Designing a nanobody against a DUF3168 domain-containing protein

Our target is a DUF3168 domain-containing protein, or possibly one domain of it: MKDLSELEFSDLVYEKLENLYKNKPILSNPNTESKFPILELHTPLKSVNLTENGFPIRSTFQISITCWNEKQRQAMKMIDKVDKKLQELNFTRTNTSPAVYDPILQKYGITITFEVCYNSITTSFNLR

Our starting nanobody, numbered sequentially rather than by an antibody scheme, is: EVQLVESGGGLVQAGGSLRLSCVASGIIISKTRMAWYRQPPGNERDWVATIFFSIELYADSVKGRFTVSRDNAKNTLYLQMNSLEPEDTATYYCWDNRNRIWGQGTLVTVSS

Predicted starting complex, target first:
Amino acid sequence: MKDLSELEFSDLVYEKLENLYKNKPILSNPNTESKFPILELHTPLKSVNLTENGFPIRSTFQISITCWNEKQRQAMKMIDKVDKKLQELNFTRTNTSPAVYDPILQKYGITITFEVCYNSITTSFNLR
Amino acid sequence: EVQLVESGGGLVQAGGSLRLSCVASGIIISKTRMAWYRQPPGNERDWVATIFFSIELYADSVKGRFTVSRDNAKNTLYLQMNSLEPEDTATYYCWDNRNRIWGQGTLVTVSS
Repeated sequence: MKDLSELEFSDLVYEKLENLYKNKPILSNPNTESKFPILELHTPLKSVNLTENGFPIRSTFQISITCWNEKQRQAMKMIDKVDKKLQELNFTRTNTSPAVYDPILQKYGITITFEVCYNSITTSFNLR
Repeated sequence: EVQLVESGGGLVQAGGSLRLSCVASGIIISKTRMAWYRQPPGNERDWVATIFFSIELYADSVKGRFTVSRDNAKNTLYLQMNSLEPEDTATYYCWDNRNRIWGQGTLVTVSS
């Protein structure tokens, strides 16, 4: 039995995605020294759905990821790769933002959001 | 004190298999996030696999060929490596994420 923290969850998502592209994911906005393509991992949210004797036994995690690339179409292709990887862990994509052009970076970013249920008893990610 | 000792490396033909072991002391391996990394000659240390409770993660380059597992009674982490390729040649390290401790490494050489 193990309750999973937001930090531990973020680290697992980072490890799942870290070799998807040459440039490792970042945890903050890219800057002019950043290399592309790159994934930006945002701080996850955790909702405890069920407790037993004060211990969390079911939780829902949500995490957003921004796919940054030179062109909008290339950023869209990154979505498919991230989808494939996170679906292996039973994650469900719940939102996709419009592409946003950053004029300082001269890059496109698309933010996608995933959800997954966590079972503290089985220590596993489950579909909703 | 936390100590990690890798073993099981060696010379193997392409297509062959090896099982690496990492014996841990000073921690309970079943409650700790553990990982395997590898360092190819002249390159940086690359992540290979992570195990945390029932959650297993693999680098794309090894998925389907390598399996991370553990024996809680022996407090030992394993990496089963099948269908080895010359590109798998590296020194393999086990990693304790909680204490940020590496083992000494075990060399795997895959000949063509």

Every structure and binding change I describe is computed, not measured.

Candidate 1. We begin with the replacement of leucine 57 to phenylalanine in the binder's CDR2 loop, where the leucine rests against target Leu12 and Leu89. The complex is predicted to hold together far less tightly than the starting one. No reliable pose emerges, so I can only suggest that the larger ring fits poorly in this setting. The starting design remains the incumbent, our best so far and the basis for further changes.

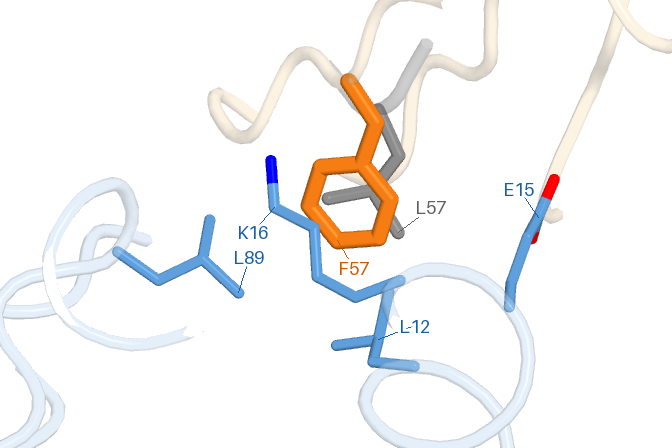
Leucine 57 to phenylalanine, with the old side chain gray, the new one orange, and target Leu12, Glu15, Lys16 and Leu89 blue. Throughout, dashed lines are the polar contacts of just the one model drawn; the text counts only contacts that most of the models share.

Candidate 2. Now leucine 57 to phenylalanine comes with glutamate 56 to isoleucine and, in CDR3, asparagine 97 to arginine. Of the old residues, only the leucine steadily touches the target. Affinity is estimated to be higher than the incumbent's, and all three replacements carry forward. Phe57 lies against target helix residues Leu12, Glu15, Lys16 and Leu89, while Arg97 forms a salt bridge with target Asp11. The binder's framework also gains hydrogen bonds, from Tyr37 to target Glu18 and from the Trp47 backbone to target Asn19. The ring apparently needs one or both of its companions.

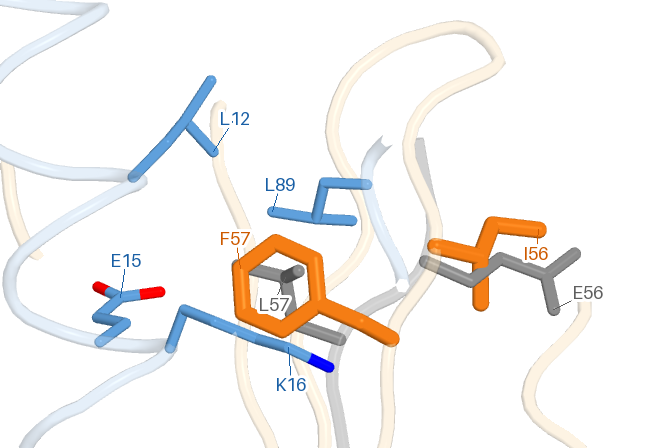
Leucine 57 to phenylalanine and glutamate 56 to isoleucine, with target Leu12, Glu15, Lys16 and Leu89.

Candidate 3. Next is serine 54 to threonine, where the CDR2 serine hydrogen-bonds to target Thr123 and the backbone of target Thr122. The way I read the prediction, this is a non-event for binding, and serine stays. Threonine bonds to the same two residues, probably because it keeps the hydroxyl group.

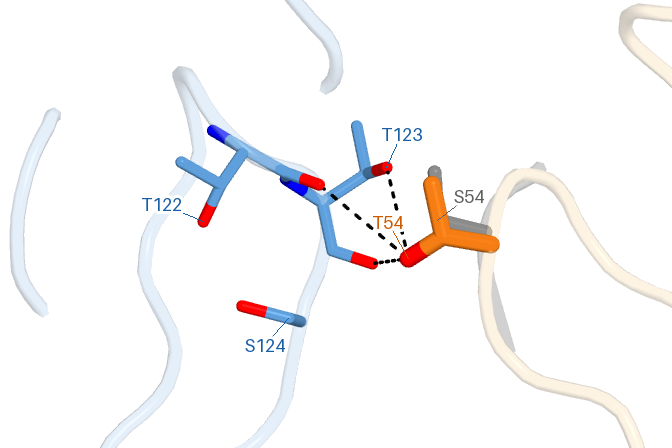
Serine 54 to threonine, with target Thr122, Thr123 and Ser124.

Candidate 4. Tyrosine 58 to isoleucine changes a CDR2 residue with no lasting target contact. The computed verdict is strongly detrimental. The binder has no dependable placement, and lost contacts cannot explain that. Perhaps the aromatic ring supports the binder's own structure.

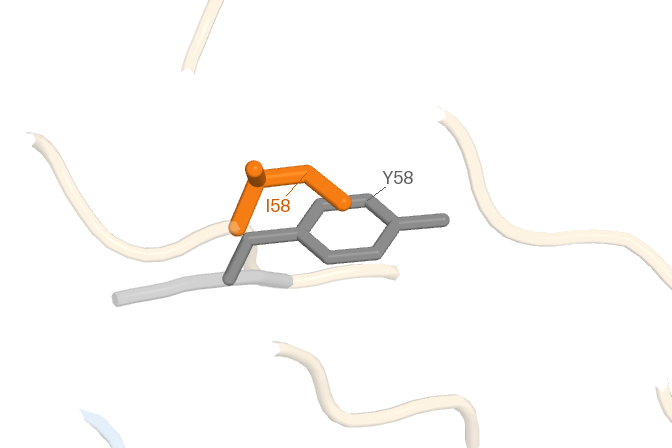
Tyrosine 58 to isoleucine, with no target residue near enough to draw.

Candidate 5. We combine arginine 33 to isoleucine, phenylalanine 57 to glutamate and arginine 97 to asparagine. Arg33, in CDR1, touches target Leu12 and forms salt bridges with Asp11 and Glu15. Phe57 covers the target's Leu12 and Leu89, and Arg97 pairs with its Asp11. The binder is now expected to bind far less readily. Its pose is uncertain, but losing a ring and shifting the charge toward negative plausibly suits this partly oily, partly acidic surface badly.

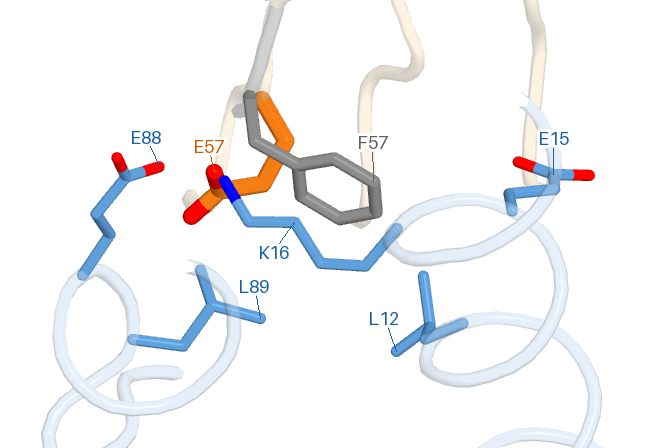
Phenylalanine 57 to glutamate, overlaid on the earlier pose, with target Leu12, Glu15, Lys16, Glu88 and Leu89.

Candidate 6. Phenylalanine 57 to tyrosine adds a hydroxyl to the ring lying among target Leu12, Glu15, Lys16 and Leu89. The modelled complex is much weaker than the incumbent's. With no trustworthy pose, I can only infer that the hydroxyl lacks room or a hydrogen-bond partner.

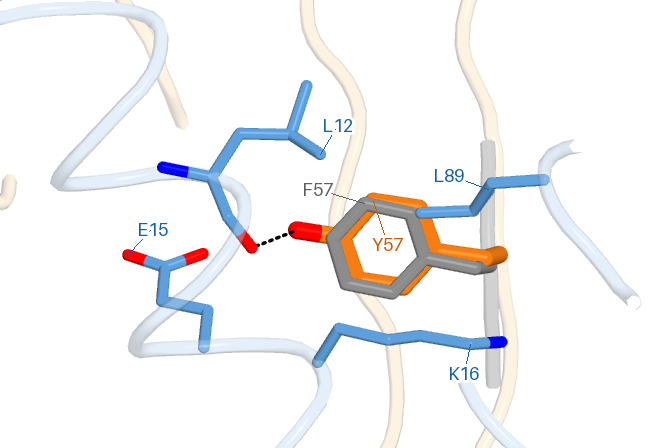
Phenylalanine 57 to tyrosine, with target Leu12, Glu15, Lys16 and Leu89.

Candidate 7. Phenylalanine 53 to arginine and phenylalanine 57 to leucine remove two CDR2 rings, one against target Lys2 and Thr123, the other on the patch around target Leu12. Estimated affinity falls far below the incumbent's, and no clear pose appears. Arginine may repel the target's Lys2, and leucine offers less surface, but the two effects are not separated.

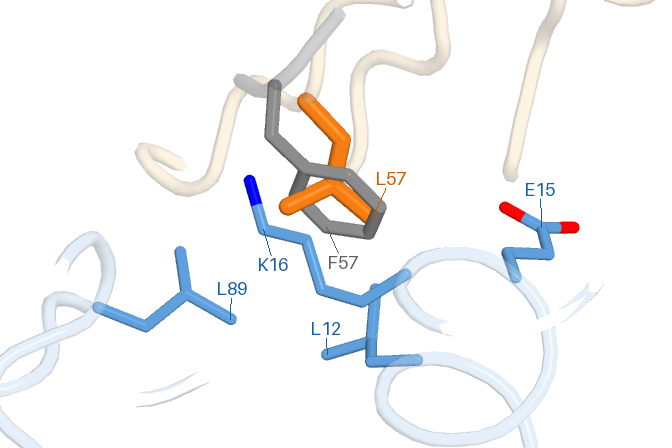
Phenylalanine 57 to leucine, with target Leu12, Glu15, Lys16 and Leu89.

Candidate 8. Here we have phenylalanine 52 to leucine, phenylalanine 53 to histidine and tyrosine 58 to phenylalanine. Phe52 spans target Lys2, Leu4, Glu8 and Leu12, Phe53 meets target Lys2 and Thr123, and Tyr58 has no steady partner. I see a large predicted loss for binding. The new contacts are unresolved, though smaller side chains at 52 and 53 could loosen the packing around target Lys2.

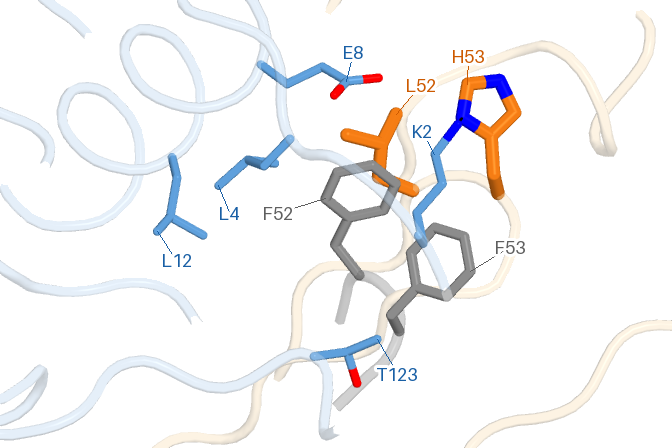
Phenylalanine 52 to leucine and phenylalanine 53 to histidine, with target Lys2, Leu4, Glu8, Leu12 and Thr123.

Candidate 9. Phenylalanine 53 to tyrosine adds a hydroxyl to the ring against target Lys2 and Thr123, while tyrosine 58 to phenylalanine takes one from a ring without stable target contacts. The computed verdict is beneficial, and both replacements enter the incumbent. Tyr53 keeps the same partners and Phe58 still has none, so these contacts do not explain the gain or tell us which replacement earns it.

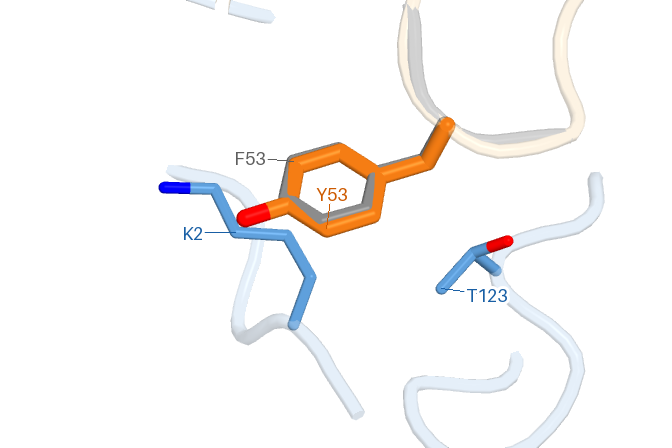
Phenylalanine 53 to tyrosine, with target Lys2 and Thr123.

Candidate 10. On this new background we try phenylalanine 57 to tyrosine, where the ring still touches target Leu12, Glu15, Lys16 and Leu89. The binder is predicted to engage the target much less readily, with no settled pose. The site seems intolerant of the hydroxyl in either background.

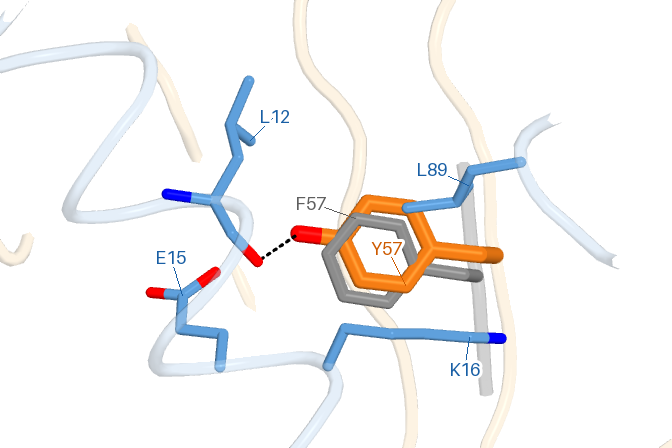
Phenylalanine 57 to tyrosine, beside target Leu12, Glu15, Lys16 and Leu89.

Candidate 11. Phenylalanine 57 to glutamate, alone this time, exchanges that same ring for an acid. The complex is predicted to be far looser than the incumbent's. I have no reliable geometry, but a carboxylate would cover the target's leucines poorly and could repel its Glu15, even with its Lys16 nearby.

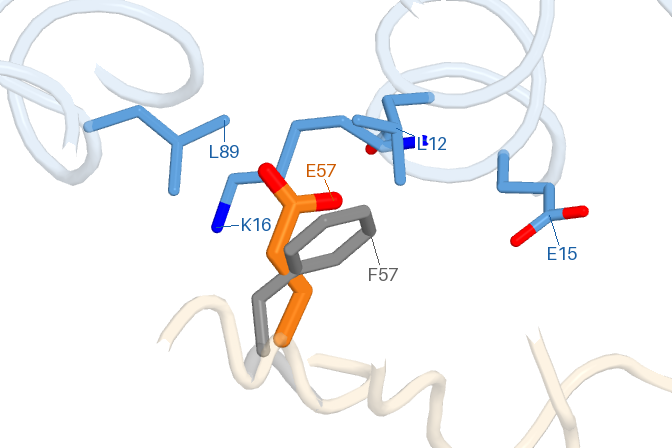
Phenylalanine 57 to glutamate, overlaid on the earlier pose, with target Leu12, Glu15, Lys16 and Leu89.

Candidate 12. Tyrosine 53 to arginine and phenylalanine 57 to leucine change the rings facing target Lys2 and Leu12, respectively. Affinity is estimated to be much lower than the incumbent's, and the binder cannot be placed with confidence. As in candidate 7, charge repulsion, reduced packing or both may be responsible.

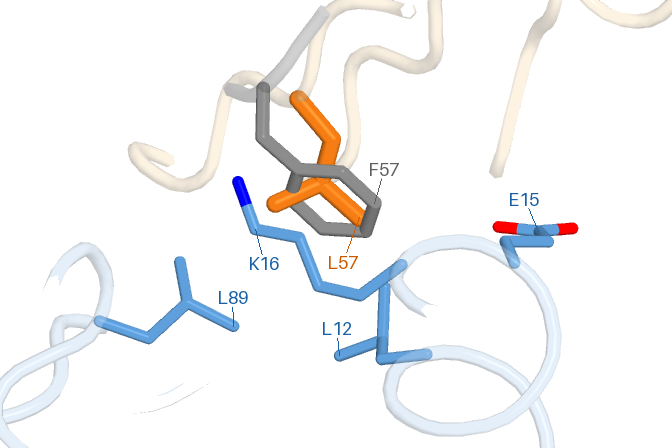
Phenylalanine 57 to leucine, beside target Leu12, Glu15, Lys16 and Leu89.

Candidate 13. Isoleucine 55 to leucine moves a branch in the CDR2 side chain that touches Leu12 on a target helix and Phe125 on a target strand. As I read it, the prediction is a large loss for binding. Leu55 keeps the contact with target Phe125 but loses Leu12. Since the two side chains are equal in size, shape is the likely issue.

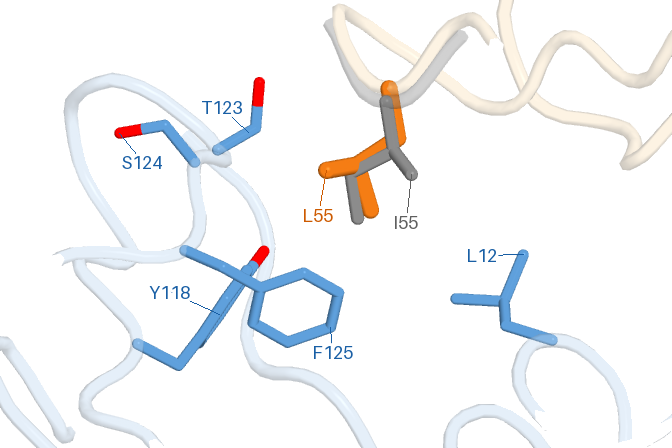
Isoleucine 55 to leucine, with target Leu12, Tyr118, Thr123, Ser124 and Phe125.

Candidate 14. We pair arginine 33 to lysine with arginine 97 to proline. Arg33 forms salt bridges with target Asp11 and Glu15. In this incumbent, Arg97 lies along target Asp11, Tyr14 and Glu15, pairing its charge with Glu15 and Glu18. The modelled effect is severely detrimental, leaving no credible pose. Proline cannot make those salt bridges and may distort CDR3, although the lysine could contribute too.

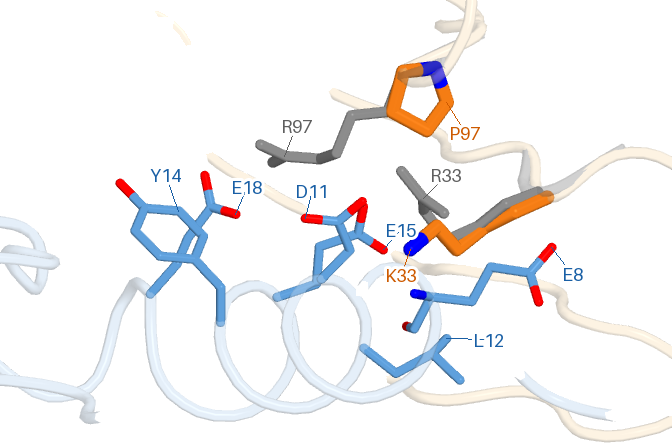
Arginine 33 to lysine and arginine 97 to proline, overlaid on the earlier pose, with target Asp11, Tyr14, Glu15 and Glu18.

Candidate 15. Phenylalanine 57 to glutamate now accompanies arginine 98 to lysine. The ring sits on target Leu12 and Leu89, whereas Arg98, in CDR3, has no consistent target contact. The binder is expected to bind far less readily, and its placement is unclear. The glutamate could account for this, given candidate 11, so we learn little about the lysine.

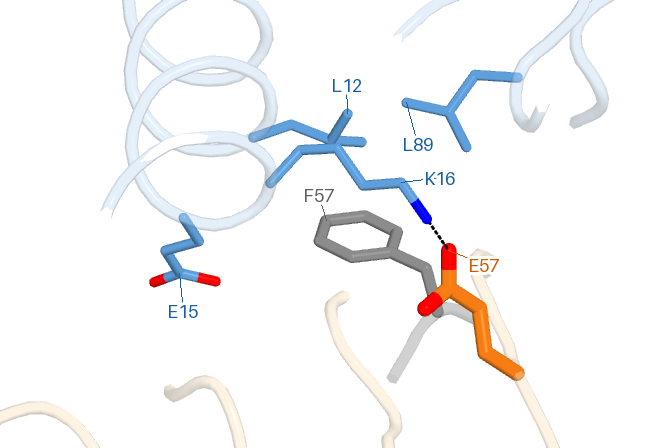
Phenylalanine 57 to glutamate, with target Leu12, Glu15, Lys16 and Leu89.

Candidate 16. Arginine 33 to glutamine joins tyrosine 53 to arginine and phenylalanine 57 to leucine, at positions whose target partners include Asp11, Lys2 and Leu89, respectively. The predicted complex is much less tight than the incumbent's, without a well-defined pose. The latter two replacements already fare badly together, so I cannot judge the glutamine.

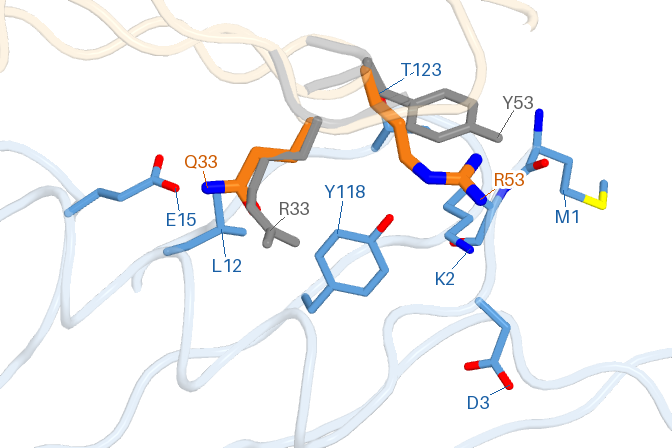
Arginine 33 to glutamine and tyrosine 53 to arginine, overlaid on the earlier pose, with target Lys2, Leu12, Glu15 and Thr123.

Candidate 17. Take arginine 33 to asparagine, phenylalanine 52 to tryptophan and isoleucine 55 to asparagine. All three old residues touch target Leu12, among other partners. Estimated affinity is far below the incumbent's. No contacts can be assigned, but a polar residue at 55 and a bulkier ring at 52 could both disturb the packing around that leucine.

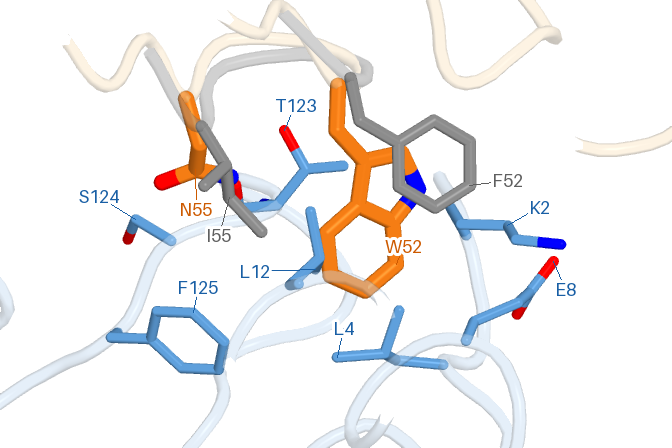
Phenylalanine 52 to tryptophan and isoleucine 55 to asparagine, overlaid on the earlier pose, with target Lys2, Leu4, Leu12 and Phe125.

Candidate 18. Phenylalanine 52 to tryptophan and phenylalanine 57 to histidine alter two rings that share target Leu12 as a partner. To my eye this is a major predicted loss, with no convincing pose. Tryptophan may be too large, or histidine too polar. Simply keeping both positions aromatic appears insufficient.

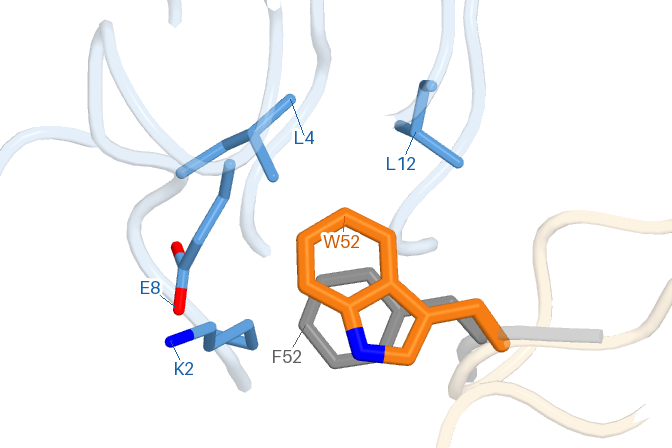
Phenylalanine 52 to tryptophan, with target Lys2, Leu4, Glu8 and Leu12.

Candidate 19. Arginine 33 to methionine changes the residue that rests on target Asp11 and Leu12 and forms salt bridges with Asp11 and Glu15. The computed verdict is strongly beneficial, and this becomes the incumbent. Met33 gives up both salt bridges and nestles against target Glu8, Asp11 and Leu12. A flexible, nonpolar chain probably suits that leucine and costs less to bury, while the binder's Arg97 still pairs with target Glu15. The other replacements at 33 all come in combinations, so we cannot tell how they would fare alone.

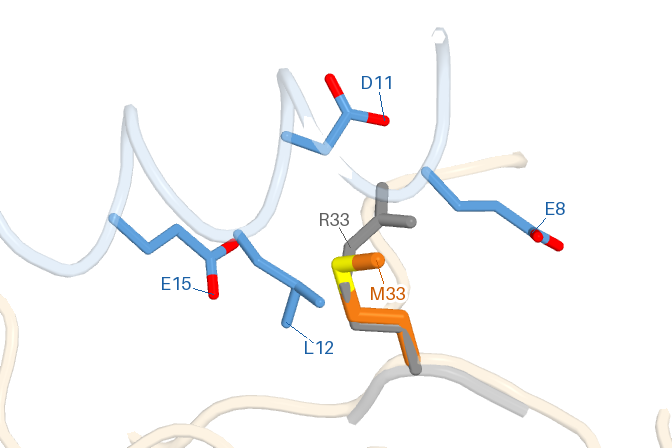
Arginine 33 to methionine, with target Glu8, Asp11, Leu12 and Glu15.

The best design overall is candidate 19, which carries Met33, Tyr53, Ile56, Phe57, Phe58 and Arg97. It has a confidently modelled interface and is predicted to bind far better than the start: EVQLVESGGGLVQAGGSLRLSCVASGIIISKTMMAWYRQPPGNERDWVATIFYSIIFFADSVKGRFTVSRDNAKNTLYLQMNSLEPEDTATYYCWDRRNRIWGQGTLVTVSS

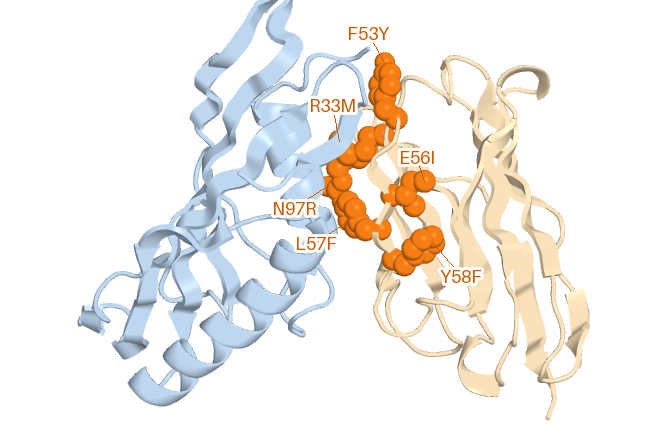
The whole final complex, with the target pale blue, the binder pale orange and the side chains that differ from the start as orange spheres.

So what does this target want? The predictions favor closely fitted, nonpolar side chains around its Leu12: methionine at binder position 33, phenylalanine at 52, isoleucine at 55 and phenylalanine at 57, the last succeeding only in designs that also carry Ile56 and Arg97. Beside that core, they favor an uncharged aromatic ring at 53 against target Lys2, a small hydroxyl-bearing residue at 54 for target Thr122 and Thr123, and arginine at 97 for the acidic helix face. In the framework, Tyr37, Trp47, Asp60 and Lys63 add polar contacts, as does Thr50 in CDR2, though none is tested by replacement.

The predictions argue most directly against tyrosine or glutamate at 57, leucine at 55, and isoleucine at 58, where a ring seems to matter even without steady target contact. Tryptophan at 52, arginine at 53 and proline at 97 look unfavorable too, but only on the evidence of combined replacements. And at 33, they prefer methionine's packing to arginine's two salt bridges.